# Substitution by substitution: a minibinder against an ArnR1-like domain

The target is an ArnR1-like winged helix-turn-helix domain-containing protein from Treponema, or possibly one domain of it. The site is mostly helical, a hydrophobic patch bordered by charged side chains and a few loop residues.

Target sequence: MTIADFVNEIMELFIKSASRPDDVLLVRDIFNKFSISQGSEKHLNFIKAVETLKSQGYISIEKRAAGLECLVLTTKGFESIKKVKRILCRSKIL

Starting 88-residue minibinder: MKIREDDERIRRLREEMEELLRDFEEEVEKAKSNNEVLEERFIARFIVSQLRKYYEDSNNPRVKRMFRKVSKMLEEKAERVLRRREKQ

The predicted pose of the binder on its target:
């Protein structure tokens, strides 16, 4: 999986979960879903994808209960997802 | 792959790509800042990714060429608008 693949897969996960602002994805669940091993090339590409999404304002990162790392959907991220959904529904993909 | 029997799938994909390009070009021309152009580019890139999944026929060279073409056209349009705004 490339960096771009992870960017798209992370945003798709937020779409599929019907996420709203401040809803989260657990980093460990993403590691399990994509079989990401600590220190692997996938791991590096995931880190770079998260940094890209964070730097563009679509997500933030925080620790929540029990110190679990989470990707948090921002208001900007949510608005982008809404626009994508409207376009995909018009095209009959979703 | 049957070239003639795939014509309907390829025609539908072409129509989806043409609509995506028209919508993208309209939105980037309406954009009031470089940040809005970059946001439209992010959205267009994501939609292309979803189209690849929906129309995935990994061994069809026509479909692969169509995705390379649409991606190139989106990037070139965004670059032209960003460059034009730098001159203003």
């Amino acid at each position: 999986m490339t960096i771009a693949d992870f960017v798209n897969e992370i945003m798709e996960l937020f779409i599929k979960s019907a996420s709203r602002p401040d809803d989260v994805l657990l980093v460990r669940d993403i590691f399990n879903k994509f079989s990401i091993s600590q220190g692997s090339e996938k791991h590096l590409n995931f880190i770079k994808a998260v940094e890209t999404l964070k730097s563009q304002g679509y997500i933030s990162i925080e620790k929540r209960a029990a110190g679990l790392e989470c990707l948090v959907l921002t208001t900007k991220g949510f608005e982008s997802i809404k626009k994508v959904k409207r376009i995909l529904c018009r095209s009959k993909i979703l | 792959m049957k070239i003639r029997e795939d014509d309907e799938r390829i025609r539908r994909l072409r129509e989806e790509m043409e609509e995506l390009l028209r919508d993208f070009e309209e939105e980037v021309e309406k954009a009031k800042s470089n940040n809005e152009v970059l946001e439209e580019r992010f959205i267009a890139r994501f939609i292309v990714s979803q189209l690849r999944k929906y129309y995935e026929d990994s061994n069809n060279p026509r479909v692969k060429r169509m995705f390379r073409k649409v991606s190139k056209m989106l990037e070139e349009k965004a670059e032209r608008v960003l460059r034009r705004r730098e001159k203003q």

Every structure and every verdict on binding here comes from computation, with no experimental measurement behind it. A script picks the substitutions, and each mutant is built from and compared with the parent sequence, meaning the best design so far.

## E16->H and K53->R

Binder E16, on the first helix, hydrogen bonds to target S91. Binder K53, on the second, forms salt bridges with target E9 and E12.

Predicted affinity is essentially unchanged, so the parent sequence stays. H16 bonds to the backbone of target S91, and R53 keeps the salt bridges while approaching the like charge of target K16. Each seems to do much the same job as its predecessor.

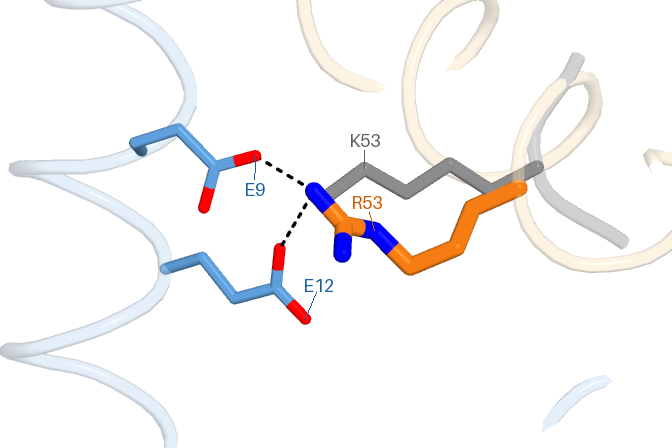
K53->R beside target E9 and E12, with the old side chain gray, the new one orange and target residues blue. Throughout, dashed lines are the polar contacts of just the one model drawn; only those that persist from model to model count as bonds in the text.

## R12->M and E16->Q

Binder R12 only grazes target S91 and K92, while binder E16 rests against S91.

Again predicted affinity holds level, and neither substitution is kept. M12 packs on target S91, and Q16 hydrogen bonds to S91 and the I87 backbone. The lost salt bridge from binder D23 to target R90 may offset these gains.

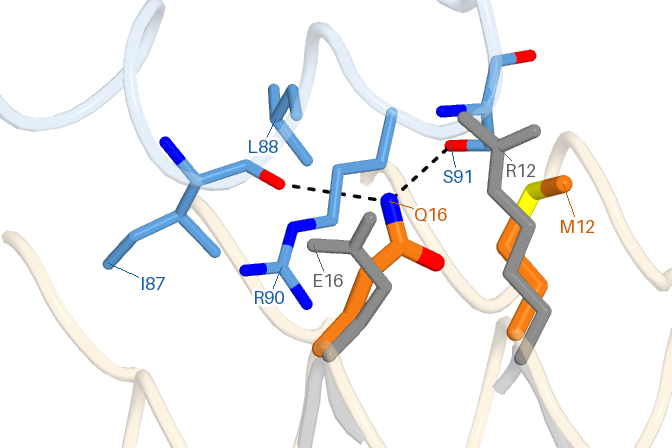
E16->Q and R12->M near target I87, L88, R90 and S91, with the old binder laid onto the new pose.

## E16->V and F46->E

Alongside the change at the S91 contact, this mutant replaces binder F46, a second-helix ring lying across target N8, M11, E12, I15 and V84.

The mutant has lower predicted affinity and is dropped. V16 cannot hydrogen bond through its side chain, and E46 touches only target M11 and V84. Placing a carboxylate against those nonpolar residues is probably costly.

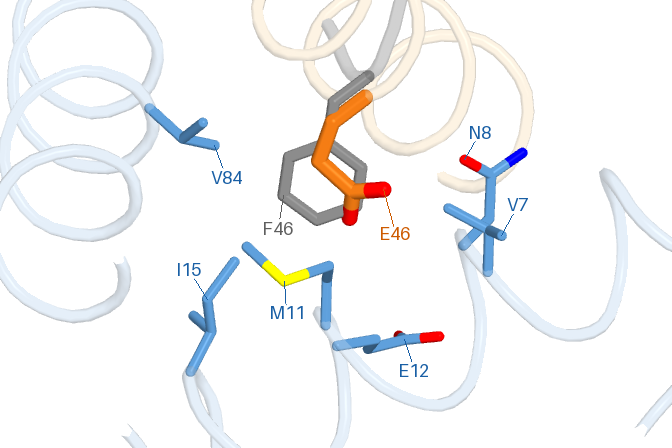
F46->E among target V7, N8, M11, E12, I15 and V84.

## F42->V and K53->Y

Binder F42 sits on the second helix against target L53 and Y58. Binder K53 pairs with target E9 and E12.

Predicted affinity is far lower, and no reliable pose emerges. Valine has less reach than phenylalanine and tyrosine lacks lysine's charge, so either could be responsible.

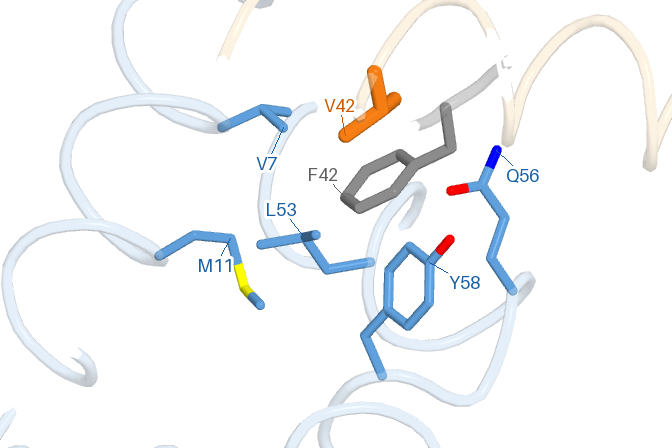
F42->V with target V7, M11, L53, Q56 and Y58.

## E16->H, D23->Q, E27->L and F42->H

On the binder's first helix, E16 contacts target S91, D23 pairs with target R90, and E27 brushes target K83. F42 again starts against target L53 and Y58.

This combination gives far lower predicted affinity and no trustworthy placement. H16 was tolerated earlier, which shifts suspicion to the other lost acids or the more polar ring at 42.

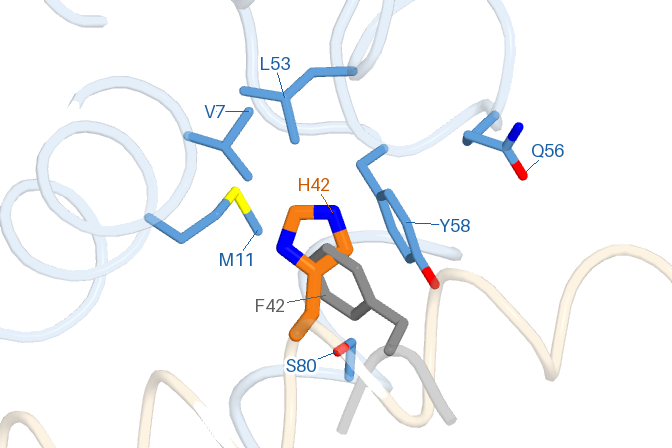
F42->H with target V7, M11, L53, Q56, Y58 and S80.

## E27->K and E40->L

Both binder glutamates lie near target K83: E27 makes glancing contact, and E40 forms a salt bridge from the second helix.

Predicted affinity comes out lower, leaving the starting design in place. L40 finds no steady partner, and K27 brings positive charge close to target K83. Binder D23 switches from target R90 to K83, which suggests that this lysine favors an acidic neighbor.

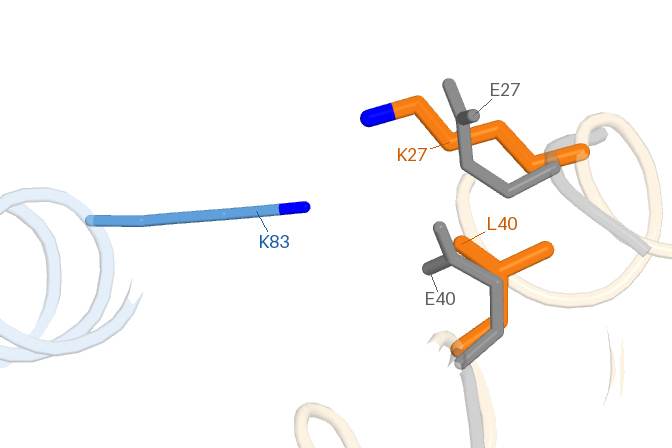
E27->K and E40->L around target K83, with the old binder laid onto the new pose.

## D23->E, N35->Q, I47->V and Q50->Y

Binder D23 pairs with target R90. Along the second helix, N35 has no steady contact, I47 meets target V84 and I87, and Q50 touches target L88.

Predicted affinity is higher, and all four substitutions enter the parent sequence. E23 and V47 keep their partners, and Q35 skims target K76. Y50 spreads over target E12, L88, I93 and L94. That broader nonpolar coverage is a plausible explanation, though nothing here isolates it.

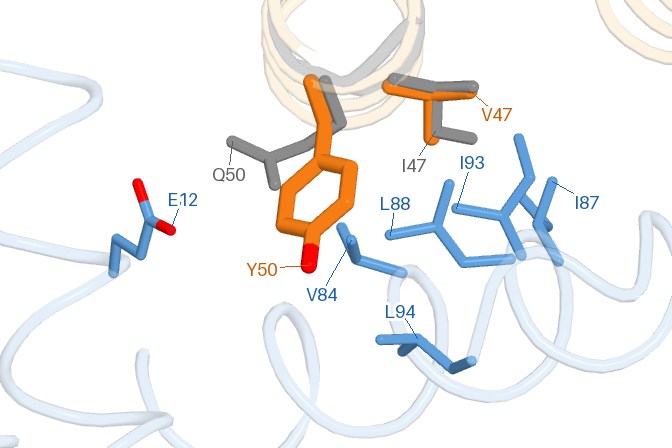
I47->V and Q50->Y against target E12, V84, I87, L88, I93 and L94.

## R45->W and L51->I

Both positions lie on the binder's second helix. R45 has no lasting contact, while L51 packs against target L88 and I93.

The pair yields far higher predicted affinity and is carried forward. W45 lies on target V7 and N8, I51 retains the leucine's partners, and binder Y54 gains a hydrogen bond to target E12. The indole probably helps by covering extra surface, but its share is unknown.

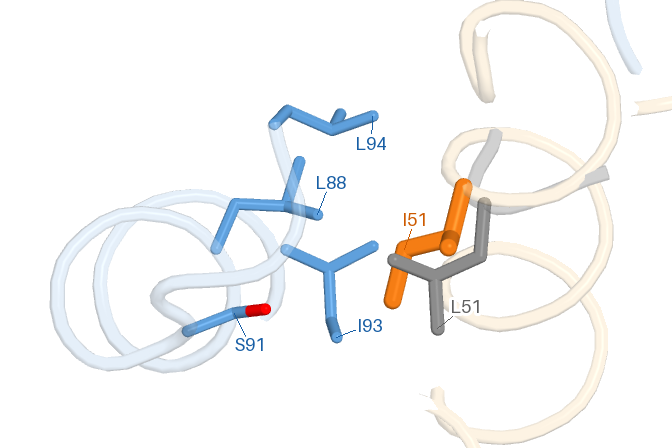
L51->I beside target L88, S91, I93 and L94.

## F42->M and Y50->Q

Binder F42 now contacts target V7, L53 and Y58, and binder Y50 covers target E12, L88 and L94.

Predicted affinity is far lower, so both rings stay. M42 loses target V7, Q50 reaches only L88, and binder Y54 lets go of target E12. These flexible side chains apparently cover the patch less well than aromatics.

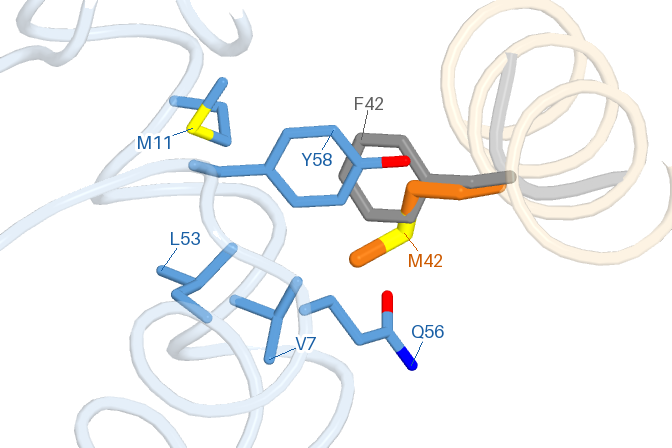
F42->M with target V7, M11, L53, Q56 and Y58.

## E16->M and E23->D

Binder E16 now rests on target I93, and E23 forms the salt bridge with target R90.

With lower predicted affinity, this mutant is set aside. M16 packs on target S91 and I93, and D23 keeps the bridge, so the local contacts offer little explanation. Binder Y54 again loses target E12, which may matter.

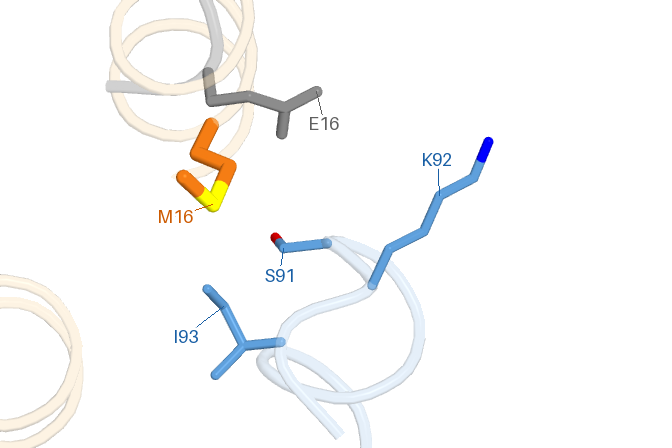
E16->M near target S91, K92 and I93.

## E16->D and Q35->M

Binder E16 leans on target I93, while Q35 is only just within reach of target K76.

Predicted affinity is far lower, with no dependable pose, and the parent sequence stands. Aspartate is shorter than glutamate and less suited to helices, but the cause remains unclear.

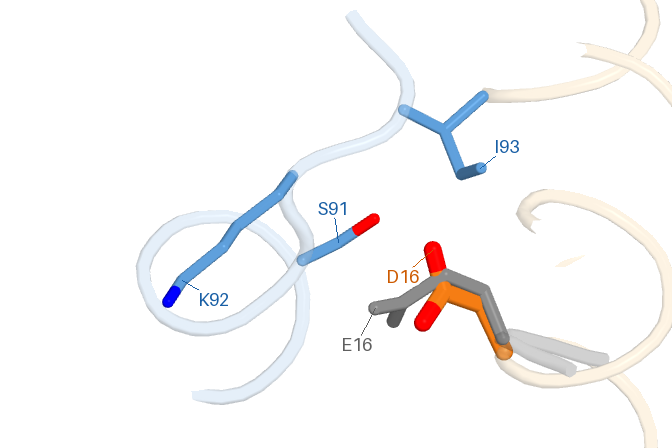
E16->D near target S91, K92 and I93, with the mutant laid onto the earlier design's pose.

## Q35->E, F42->V, I51->F and Y55->M

Binder Q35 skims target K76, and F42 meets target V7, L53 and Y58. Binder I51 touches target L88 and I93, the latter shared with the binder's loop residue Y55.

The result is far lower predicted affinity and an unresolved pose, so none is kept. Losing F42 fits earlier declines, although the bulkier F51 could also interfere.

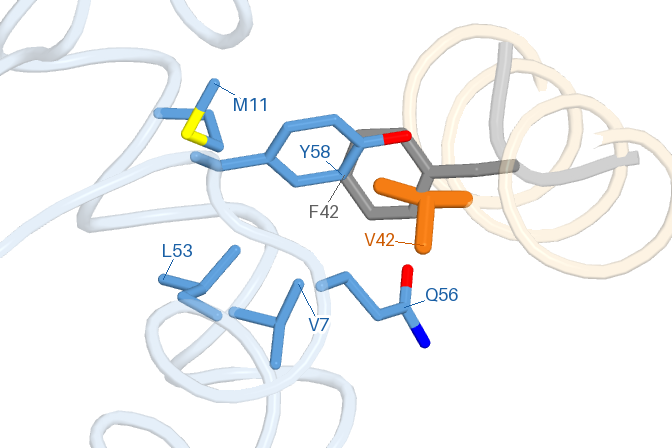
F42->V amid target V7, M11, L53, Q56 and Y58.

## E39->A and Y54->F

On the second helix, binder E39 forms a salt bridge with target K76. Binder Y54 hydrogen bonds to target E12 and K16 and packs on E12 and L94.

Predicted affinity is far lower, and the mutant is discarded. The pose shifts: A39 makes a backbone hydrogen bond to target Q56, F54 moves onto target L88 and I93, and binder E23 loses target R90. The missing carboxylate and hydroxyl may have held the helix in register.

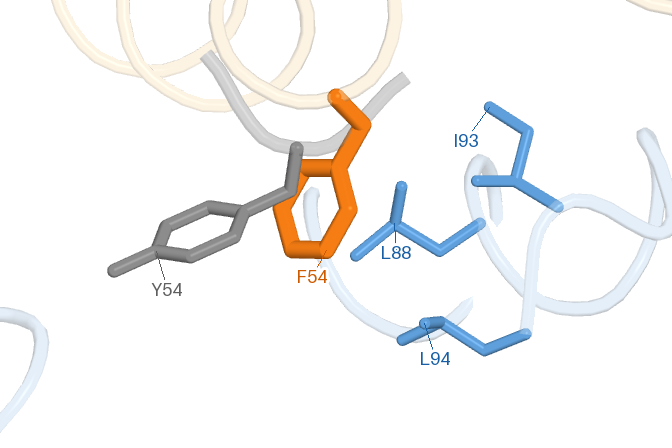
Y54->F near target L88, I93 and L94, with the old binder laid onto the new pose.

## E27->D and F46->L

Binder E27 currently has no steady partner. Binder F46 spans target N8, M11, E12, I15 and V84.

Here predicted affinity is higher, and both join the parent sequence. D27 forms a salt bridge with target K83. L46 touches just target M11 and V84, while binder F42 gains M11 and binder I43 gains V84. Glutamate at 46 had the same partners, so leucine's nonpolar character probably matters, though D27 could account for the improvement.

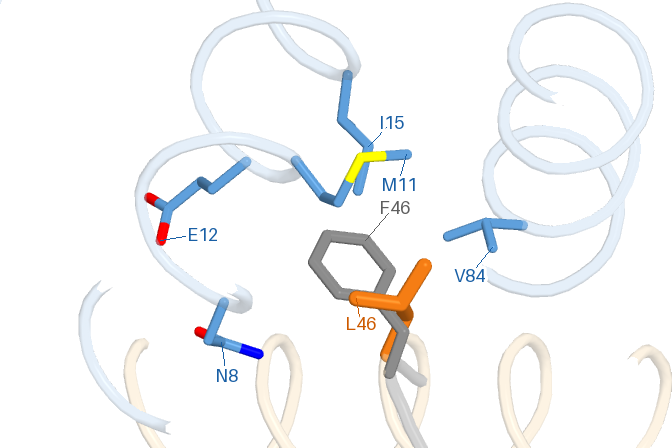
F46->L among target N8, M11, E12, I15 and V84.

## M17->R, Q35->A, E40->S and F42->L

Binder M17 and Q35 lightly touch target I93 and K76, respectively. Binder E40 pairs with target K83, and F42 nestles among target V7, M11, L53 and Y58.

Far lower predicted affinity rules this mutant out, and its pose is uncertain. Giving up a salt bridge and the ring together is a likely cause.

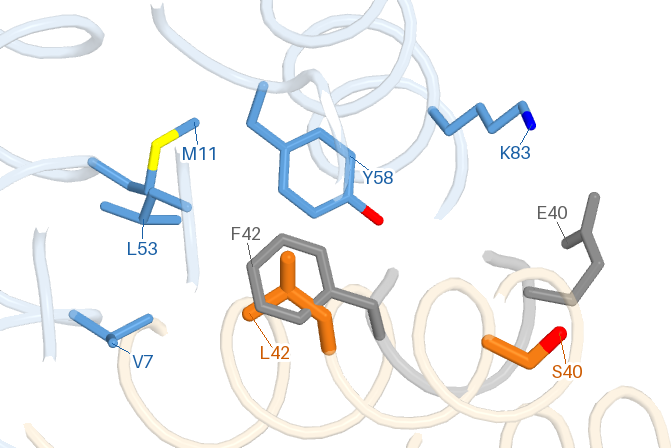
F42->L and E40->S with target V7, M11, L53, Y58 and K83.

## E39->D and S49->N

Binder E39 pairs with target K76, and S49, also on the second helix, hydrogen bonds to target N8.

Predicted affinity stays about the same, as does the parent sequence. D39 keeps the bridge and adds a hydrogen bond to target Y58, while N49 still bonds to target N8. Both appear to preserve the necessary chemistry.

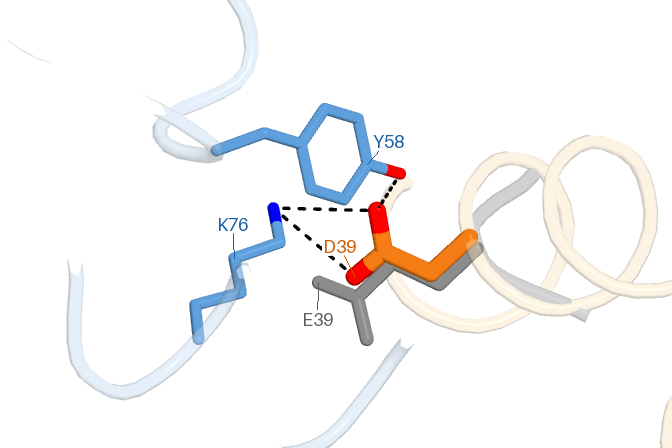
E39->D beside target Y58 and K76.

## F42->L and S49->N

Binder F42 contacts target V7, M11, L53 and Y58, and binder S49 bonds to target N8.

Predicted affinity is lower, so neither is adopted. N49 behaves as before, but L42 touches only target Y58. Since N49 was tolerated in the previous mutant, leucine's poorer coverage is the likely cause.

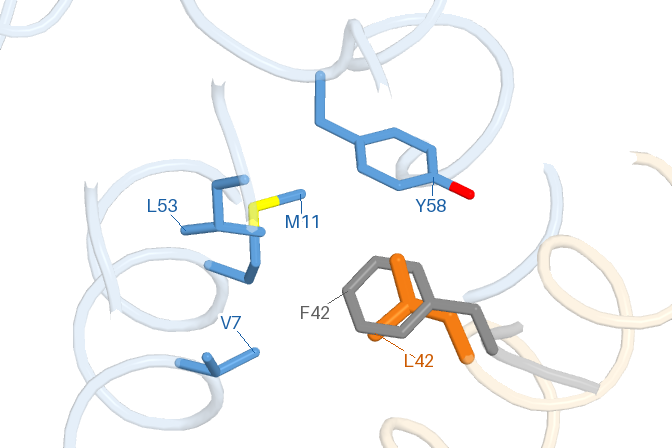
F42->L with target V7, M11, L53 and Y58.

## What this target wants

The best design carries D23->E, E27->D, N35->Q, R45->W, F46->L, I47->V, Q50->Y and L51->I. Its modelled interface is confident, and its predicted affinity is far higher than the starting design's.

Final sequence: MKIREDDERIRRLREEMEELLREFEEDVEKAKSNQEVLEERFIAWLVVSYIRKYYEDSNNPRVKRMFRKVSKMLEEKAERVLRRREKQ

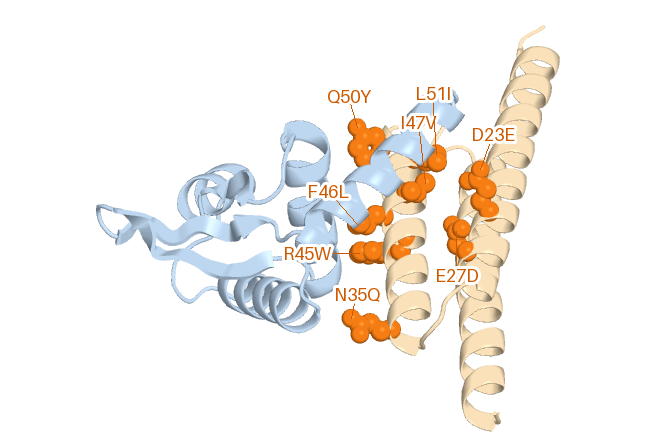
The whole final complex, with the target pale blue, the binder pale orange and side chains that differ from the start as orange spheres.

The predictions favor a nonpolar face on the binder's second helix. F42 has the strongest support, since every mutant replacing it has lower predicted affinity. Binder W45 covers target A4, V7 and N8, and binder Y50 covers target E12, I15, L88 and L94. Aliphatic side chains at binder 43, 46, 47 and 51 meet target M11, V84, I87, L88 and I93.

Around that face, the predictions favor complementary polar groups: binder acids at 23 for target R90, at 27 and 40 for target K83, and at 39 for target K76. Binder 53 suits a positive charge facing target E9 and E12, 49 a small hydrogen-bonding side chain for target N8, and 54 a tyrosine for target E12 and K16.

They argue against replacing the ring at binder 42, putting an acid at 46, or setting a positive charge beside target K83. Binder 16 tolerates histidine and glutamine, whereas valine, methionine and aspartate appear only in mutants with lower predicted affinity. Because substitutions always came in groups, each single-position preference remains an inference.